Q: What surface of the target does this antibody Fv cover? The target is a substrate-binding family protein from Pseudoroseicyclus tamaricis, possibly one domain of it.

Target sequence: MKARYESQIAQLQRVAGPAPRMVSAFHAQNGDLSVWNPYSSFGKVLRDAGFTFPELIESIPEGTSEQLSAERLPELDADVVFVSYRSDRGETPANAHDELEAALPGYCAQLTACQEGRMVLIPREEGWATSYVGLTMLAYAMTTALGTLDFAQRDN

Starting heavy and light chains: VH: DVQLVESGGGLVQPGGSRKLSCAASGFTFKSHLMHWVRQAPEMGLEWVAYINPVGRLKYYGDTVKGRFTISRDNPKNTLFLQMTSLRSEDTAMYYCARLGASPDTQIFFIDYWGQGTSVTVSS VL: NIMLTQSPSSLAVSAGERVTMSCKSTQSVLVSQLGKYFLAWYQQKPGQSPKLLIYWASNRYSGVPDRFTGSGSGTDFTLTINSVQPEDLAVYYCHQRKLPQTFGGGTKLEIK

A: It covers a largely helical stretch from target C108 to R118 and a neighboring helix and loop from P74 to D79. Numbering is sequential along each chain. All structures and binding effects here are predictions; none of these binders has been made or tested.

Q: With the starting design as the baseline, what does heavy L57I do?

A: It ranks lower. The CDR-H2 leucine rests against target D77 and A78. Isoleucine branches closer to the backbone and may fit differently, but its placement is uncertain.

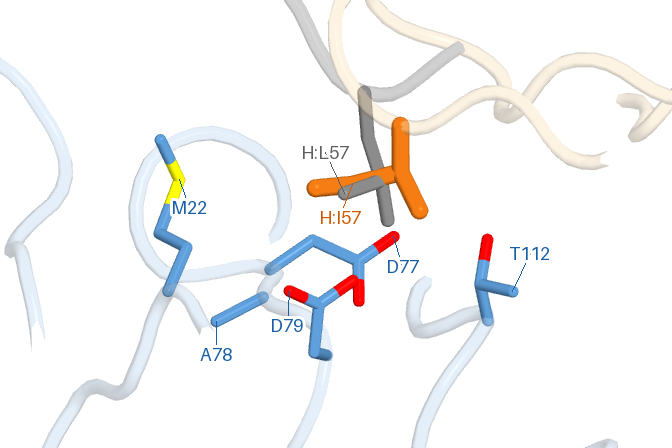
Heavy L57I near target D77, A78 and T112, with the old side chain gray, the new one orange and target residues blue. The close-ups each come from a single predicted structure, whose polar contacts are dashed; only those that persist from model to model count as bonds in the text.

Q: What about heavy Y59R + heavy F108L + light R97K?

A: That is a large predicted loss. Heavy Y59 hydrogen-bonds to target D79 and R118, heavy F108 lies against target C108, A109 and Q115, and light R97 forms a salt bridge with target E116. The replacements cannot be placed reliably, and this trial cannot separate their effects.

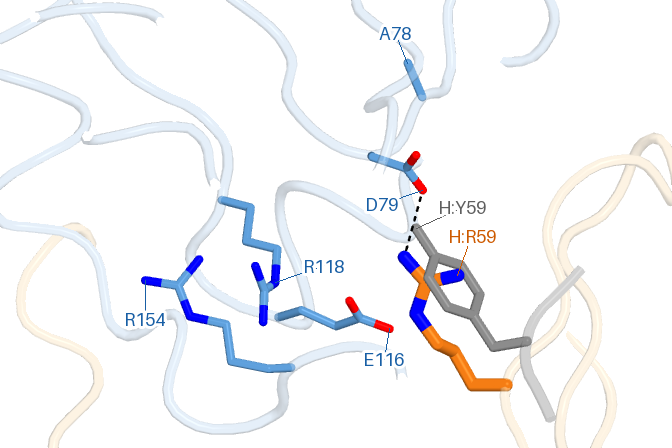
Heavy Y59R beside target D79, R118 and R154.

Q: And heavy A101M, in CDR-H3?

A: It scores far below the baseline. Alanine only grazes target A109. There may be too little room for methionine, though no dependable structure shows a clash.

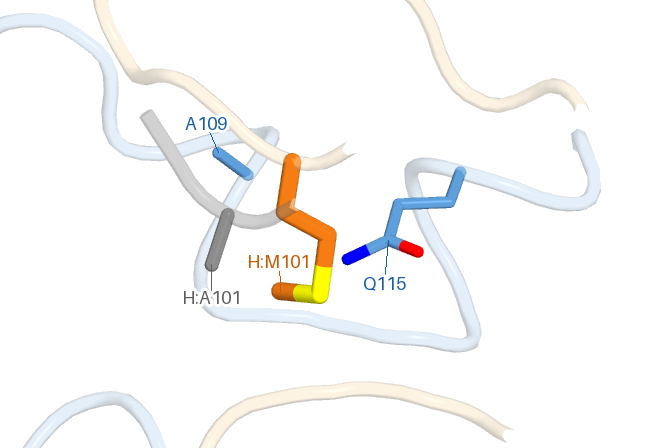
Heavy A101M with target A109 and Q115.

Q: How does heavy Y50M fare?

A: It is computed to be unfavorable. This CDR-H2 tyrosine contacts target T112 and E116, hydrogen-bonding to the latter. Methionine's position is unresolved, but losing the ring and hydroxyl plausibly costs both packing and that bond.

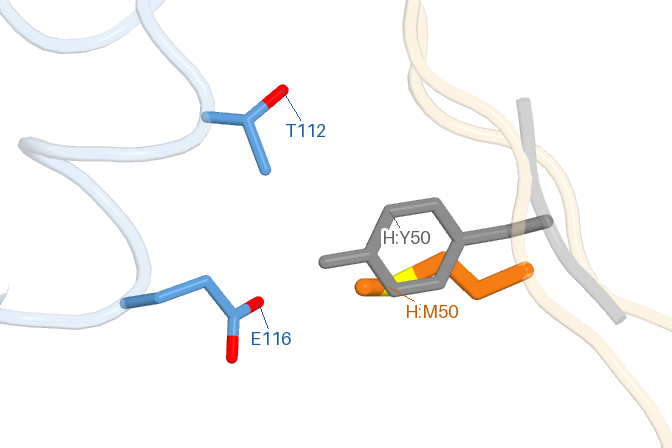
Heavy Y50M beside target T112 and E116.

Q: What happens with heavy Q106Y + heavy F108Y + light L99K?

A: The combination ranks far lower. Originally, heavy Q106 brushes target G106, heavy F108 covers its helical patch, and light L99 leans on target E116. The new contacts are uncertain, so no single mutation can be blamed.

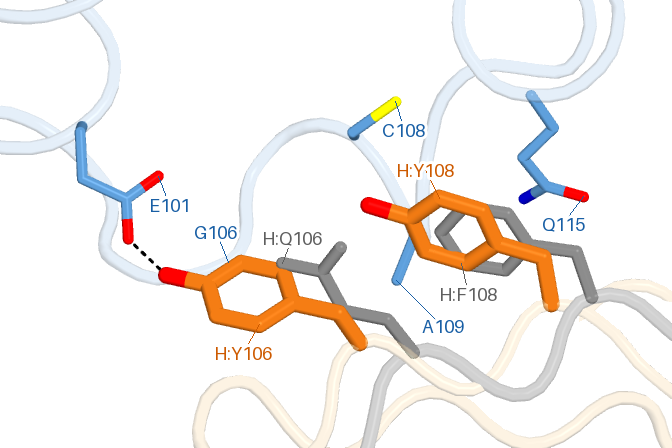
Heavy Q106Y + heavy F108Y near target G106, C108, A109 and Q115.

Q: And heavy F108L alone?

A: It is predicted to impair binding greatly. Leucine has no reliable placement, but probably cannot cover target C108, A109 and Q115 as the flat CDR-H3 ring does. This mutation could account for the second trial's loss, without clearing its companions.

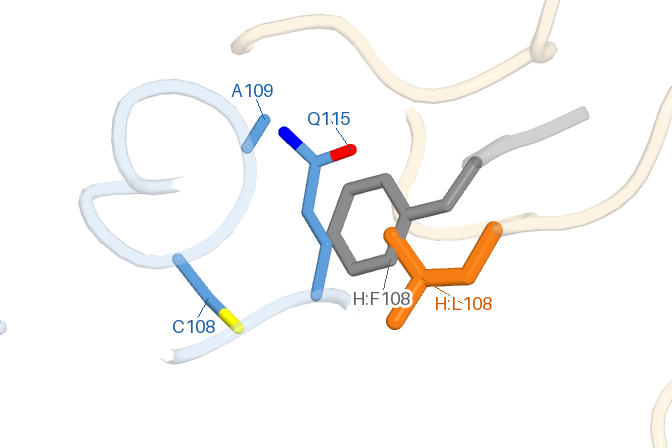
Heavy F108L with target C108, A109 and Q115.

Q: What does heavy V54I + light F38Y + light K98N give?

A: A large predicted loss. In the baseline, heavy V54 meets target P74, light F38 meets target Q115 and E116, and light K98 just reaches target D150. Without a trustworthy model of the variant, the cause stays open.

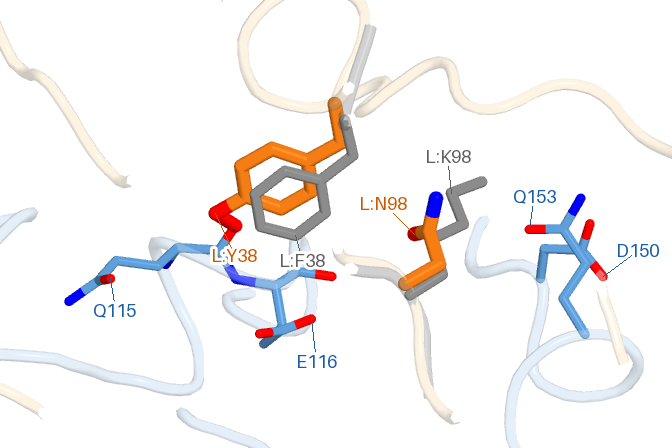
Light F38Y + light K98N near target Q115, E116 and D150.

Q: What about light R97H, in CDR-L3?

A: It is computed to be strongly unfavorable. Histidine is shorter than arginine and usually neutral, so it likely forfeits the salt bridge to target E116, although its own contacts are undetermined.

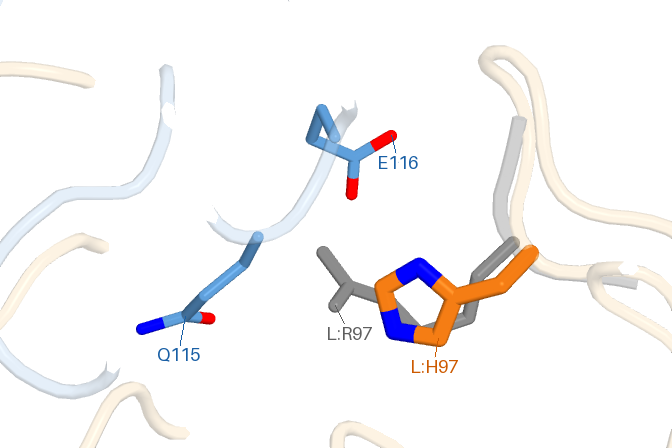
Light R97H beside target Q115 and E116.

Q: And light L99Y, in the same loop?

A: It ranks higher and becomes the baseline. Where leucine touches target E116, tyrosine reaches target A152 and Q153 and hydrogen-bonds to the Q153 backbone. That added reach and polarity may outweigh the packing that heavy Y50 loses against target E116.

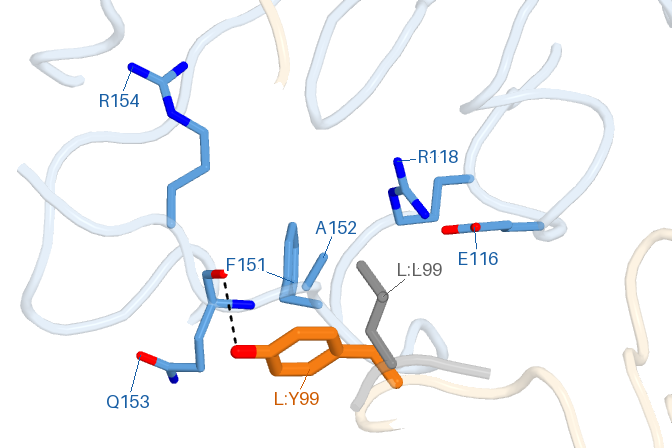
Light L99Y with target E116, A152 and Q153.

Q: How does heavy F108L do on this baseline?

A: Again it scores far below. Leucine's contacts remain unclear, but losses in two backgrounds suggest that target C108, A109 and Q115 are better served by the aromatic ring.

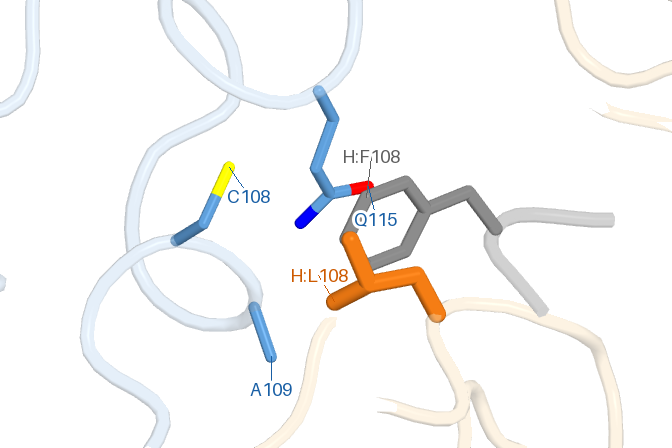
Heavy F108L beside target C108, A109 and Q115.

Q: What does light L34G do?

A: It brings a large predicted loss. This CDR-L1 leucine only skims target C114 and Q115 in the baseline, so contacts explain little. Glycine might loosen the loop, but the variant's structure is uncertain.

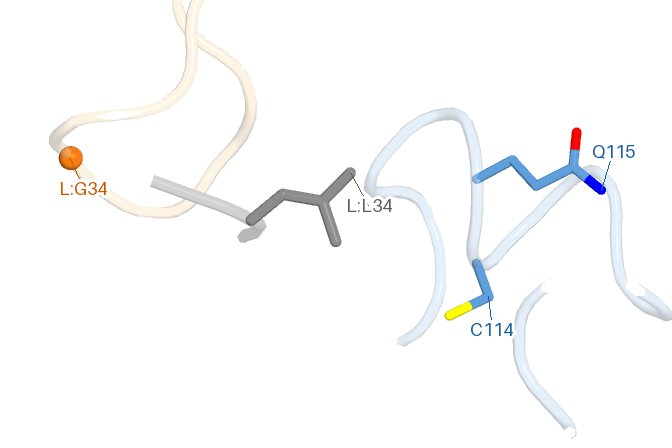
Light L34G, laid onto the earlier design's pose, near target C114 and Q115.

Q: And heavy R56V?

A: It is a large predicted gain and is carried forward. In the baseline, this CDR-H2 arginine rests against target E55. Valine makes only glancing contact with target M22 and E75, while heavy N52 gains a hydrogen bond to the target P74 backbone. Removing a long, charged side chain may let the loop settle better.

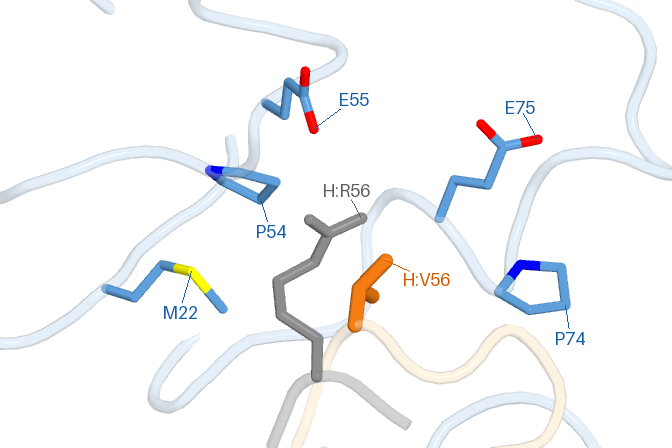
Heavy R56V among target M22, E55, P74 and E75.

Q: What about heavy F108Y + light F38W + light R97S?

A: Together they rank far lower. All three original residues contact target Q115, and both light residues also engage target E116. Serine cannot keep the salt bridge and the larger rings may crowd the site, but no reliable structure distinguishes these explanations.

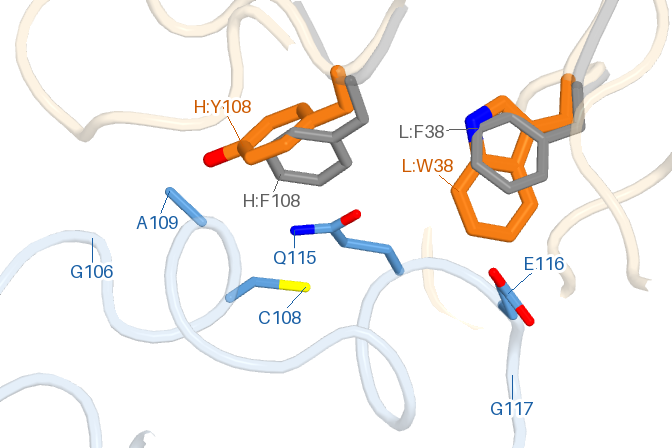
Heavy F108Y + light F38W, laid onto the earlier design's pose, near target C108, Q115 and E116.

Q: How does heavy L57I fare beside heavy V56?

A: It scores below the baseline. Isoleucine keeps leucine's contacts with target D77 and A78, while heavy N52 switches its hydrogen bond from target P74 to D77. Heavy Y50 loses packing against target T112, and light Q33 against target M119, so the cost may be indirect.

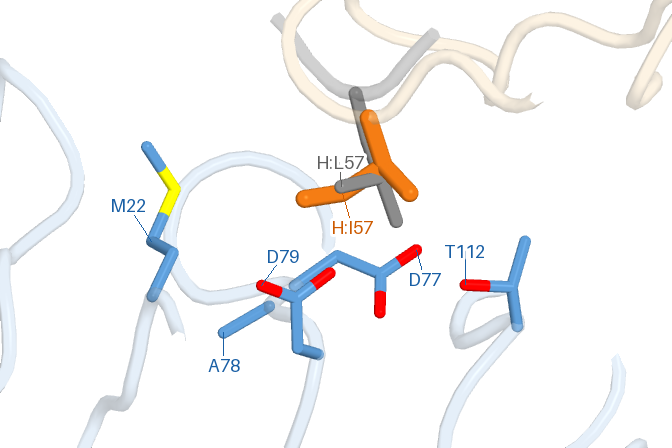
Heavy L57I with target D77, A78 and T112.

Q: And heavy L33F + heavy L57I + light F38Y?

A: This set is predicted to improve binding and becomes the baseline. In CDR-H1, heavy L33 touches only target T112, whereas phenylalanine spans Q110, L111, T112 and Q115. Heavy I57 adds target T112 to D77 and A78. Light Y38 stays against target Q115, trading E116 packing for a hydrogen bond to the Q115 backbone.

Elsewhere, heavy N52 again switches to target D77, heavy V56 settles against target M22, heavy Y59 gains target T112, and light L34 loses its packing with target Q115. The broader heavy F33 ring is a plausible contributor, but no trial isolates it.

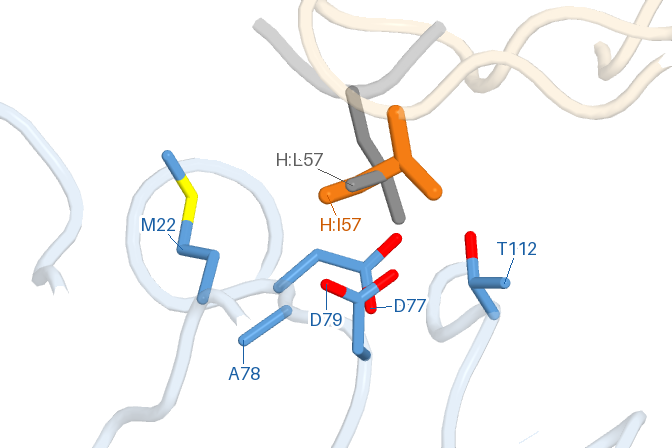
Heavy L57I near target M22, D77, A78 and T112.

Q: Which design ranks highest overall?

A: The one carrying heavy L33F + heavy R56V + heavy L57I + light F38Y + light L99Y. It scores far above the start, with a confidently predicted interface.

Its sequences: VH: DVQLVESGGGLVQPGGSRKLSCAASGFTFKSHFMHWVRQAPEMGLEWVAYINPVGVIKYYGDTVKGRFTISRDNPKNTLFLQMTSLRSEDTAMYYCARLGASPDTQIFFIDYWGQGTSVTVSS VL: NIMLTQSPSSLAVSAGERVTMSCKSTQSVLVSQLGKYYLAWYQQKPGQSPKLLIYWASNRYSGVPDRFTGSGSGTDFTLTINSVQPEDLAVYYCHQRKYPQTFGGGTKLEIK

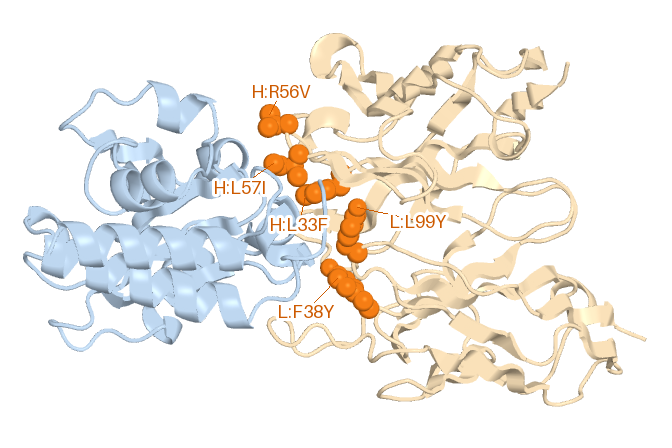
The whole final complex, with the target pale blue, the binder pale orange and side chains that differ from the start as orange spheres.

Q: What does this target want from a binder?

A: The predictions favor aromatic packing along target C108 to Q115, with phenylalanine at heavy 108, and polar partners for target E116: arginine at light 97 and tyrosine at heavy 50. Heavy Y59 links target D79 and R118, though its contribution is never isolated.

They also favor compact valine over arginine at heavy 56 and tyrosine over leucine at light 99, although that tyrosine's contacts are not evident in the final model. Heavy F33, heavy I57 and light Y38 are supported only as a set, and heavy L57I alone ranks lower twice.

The predictions argue against leucine at heavy 108, methionine at heavy 50 or 101, glycine at light 34, and giving up the light R97 salt bridge to target E116.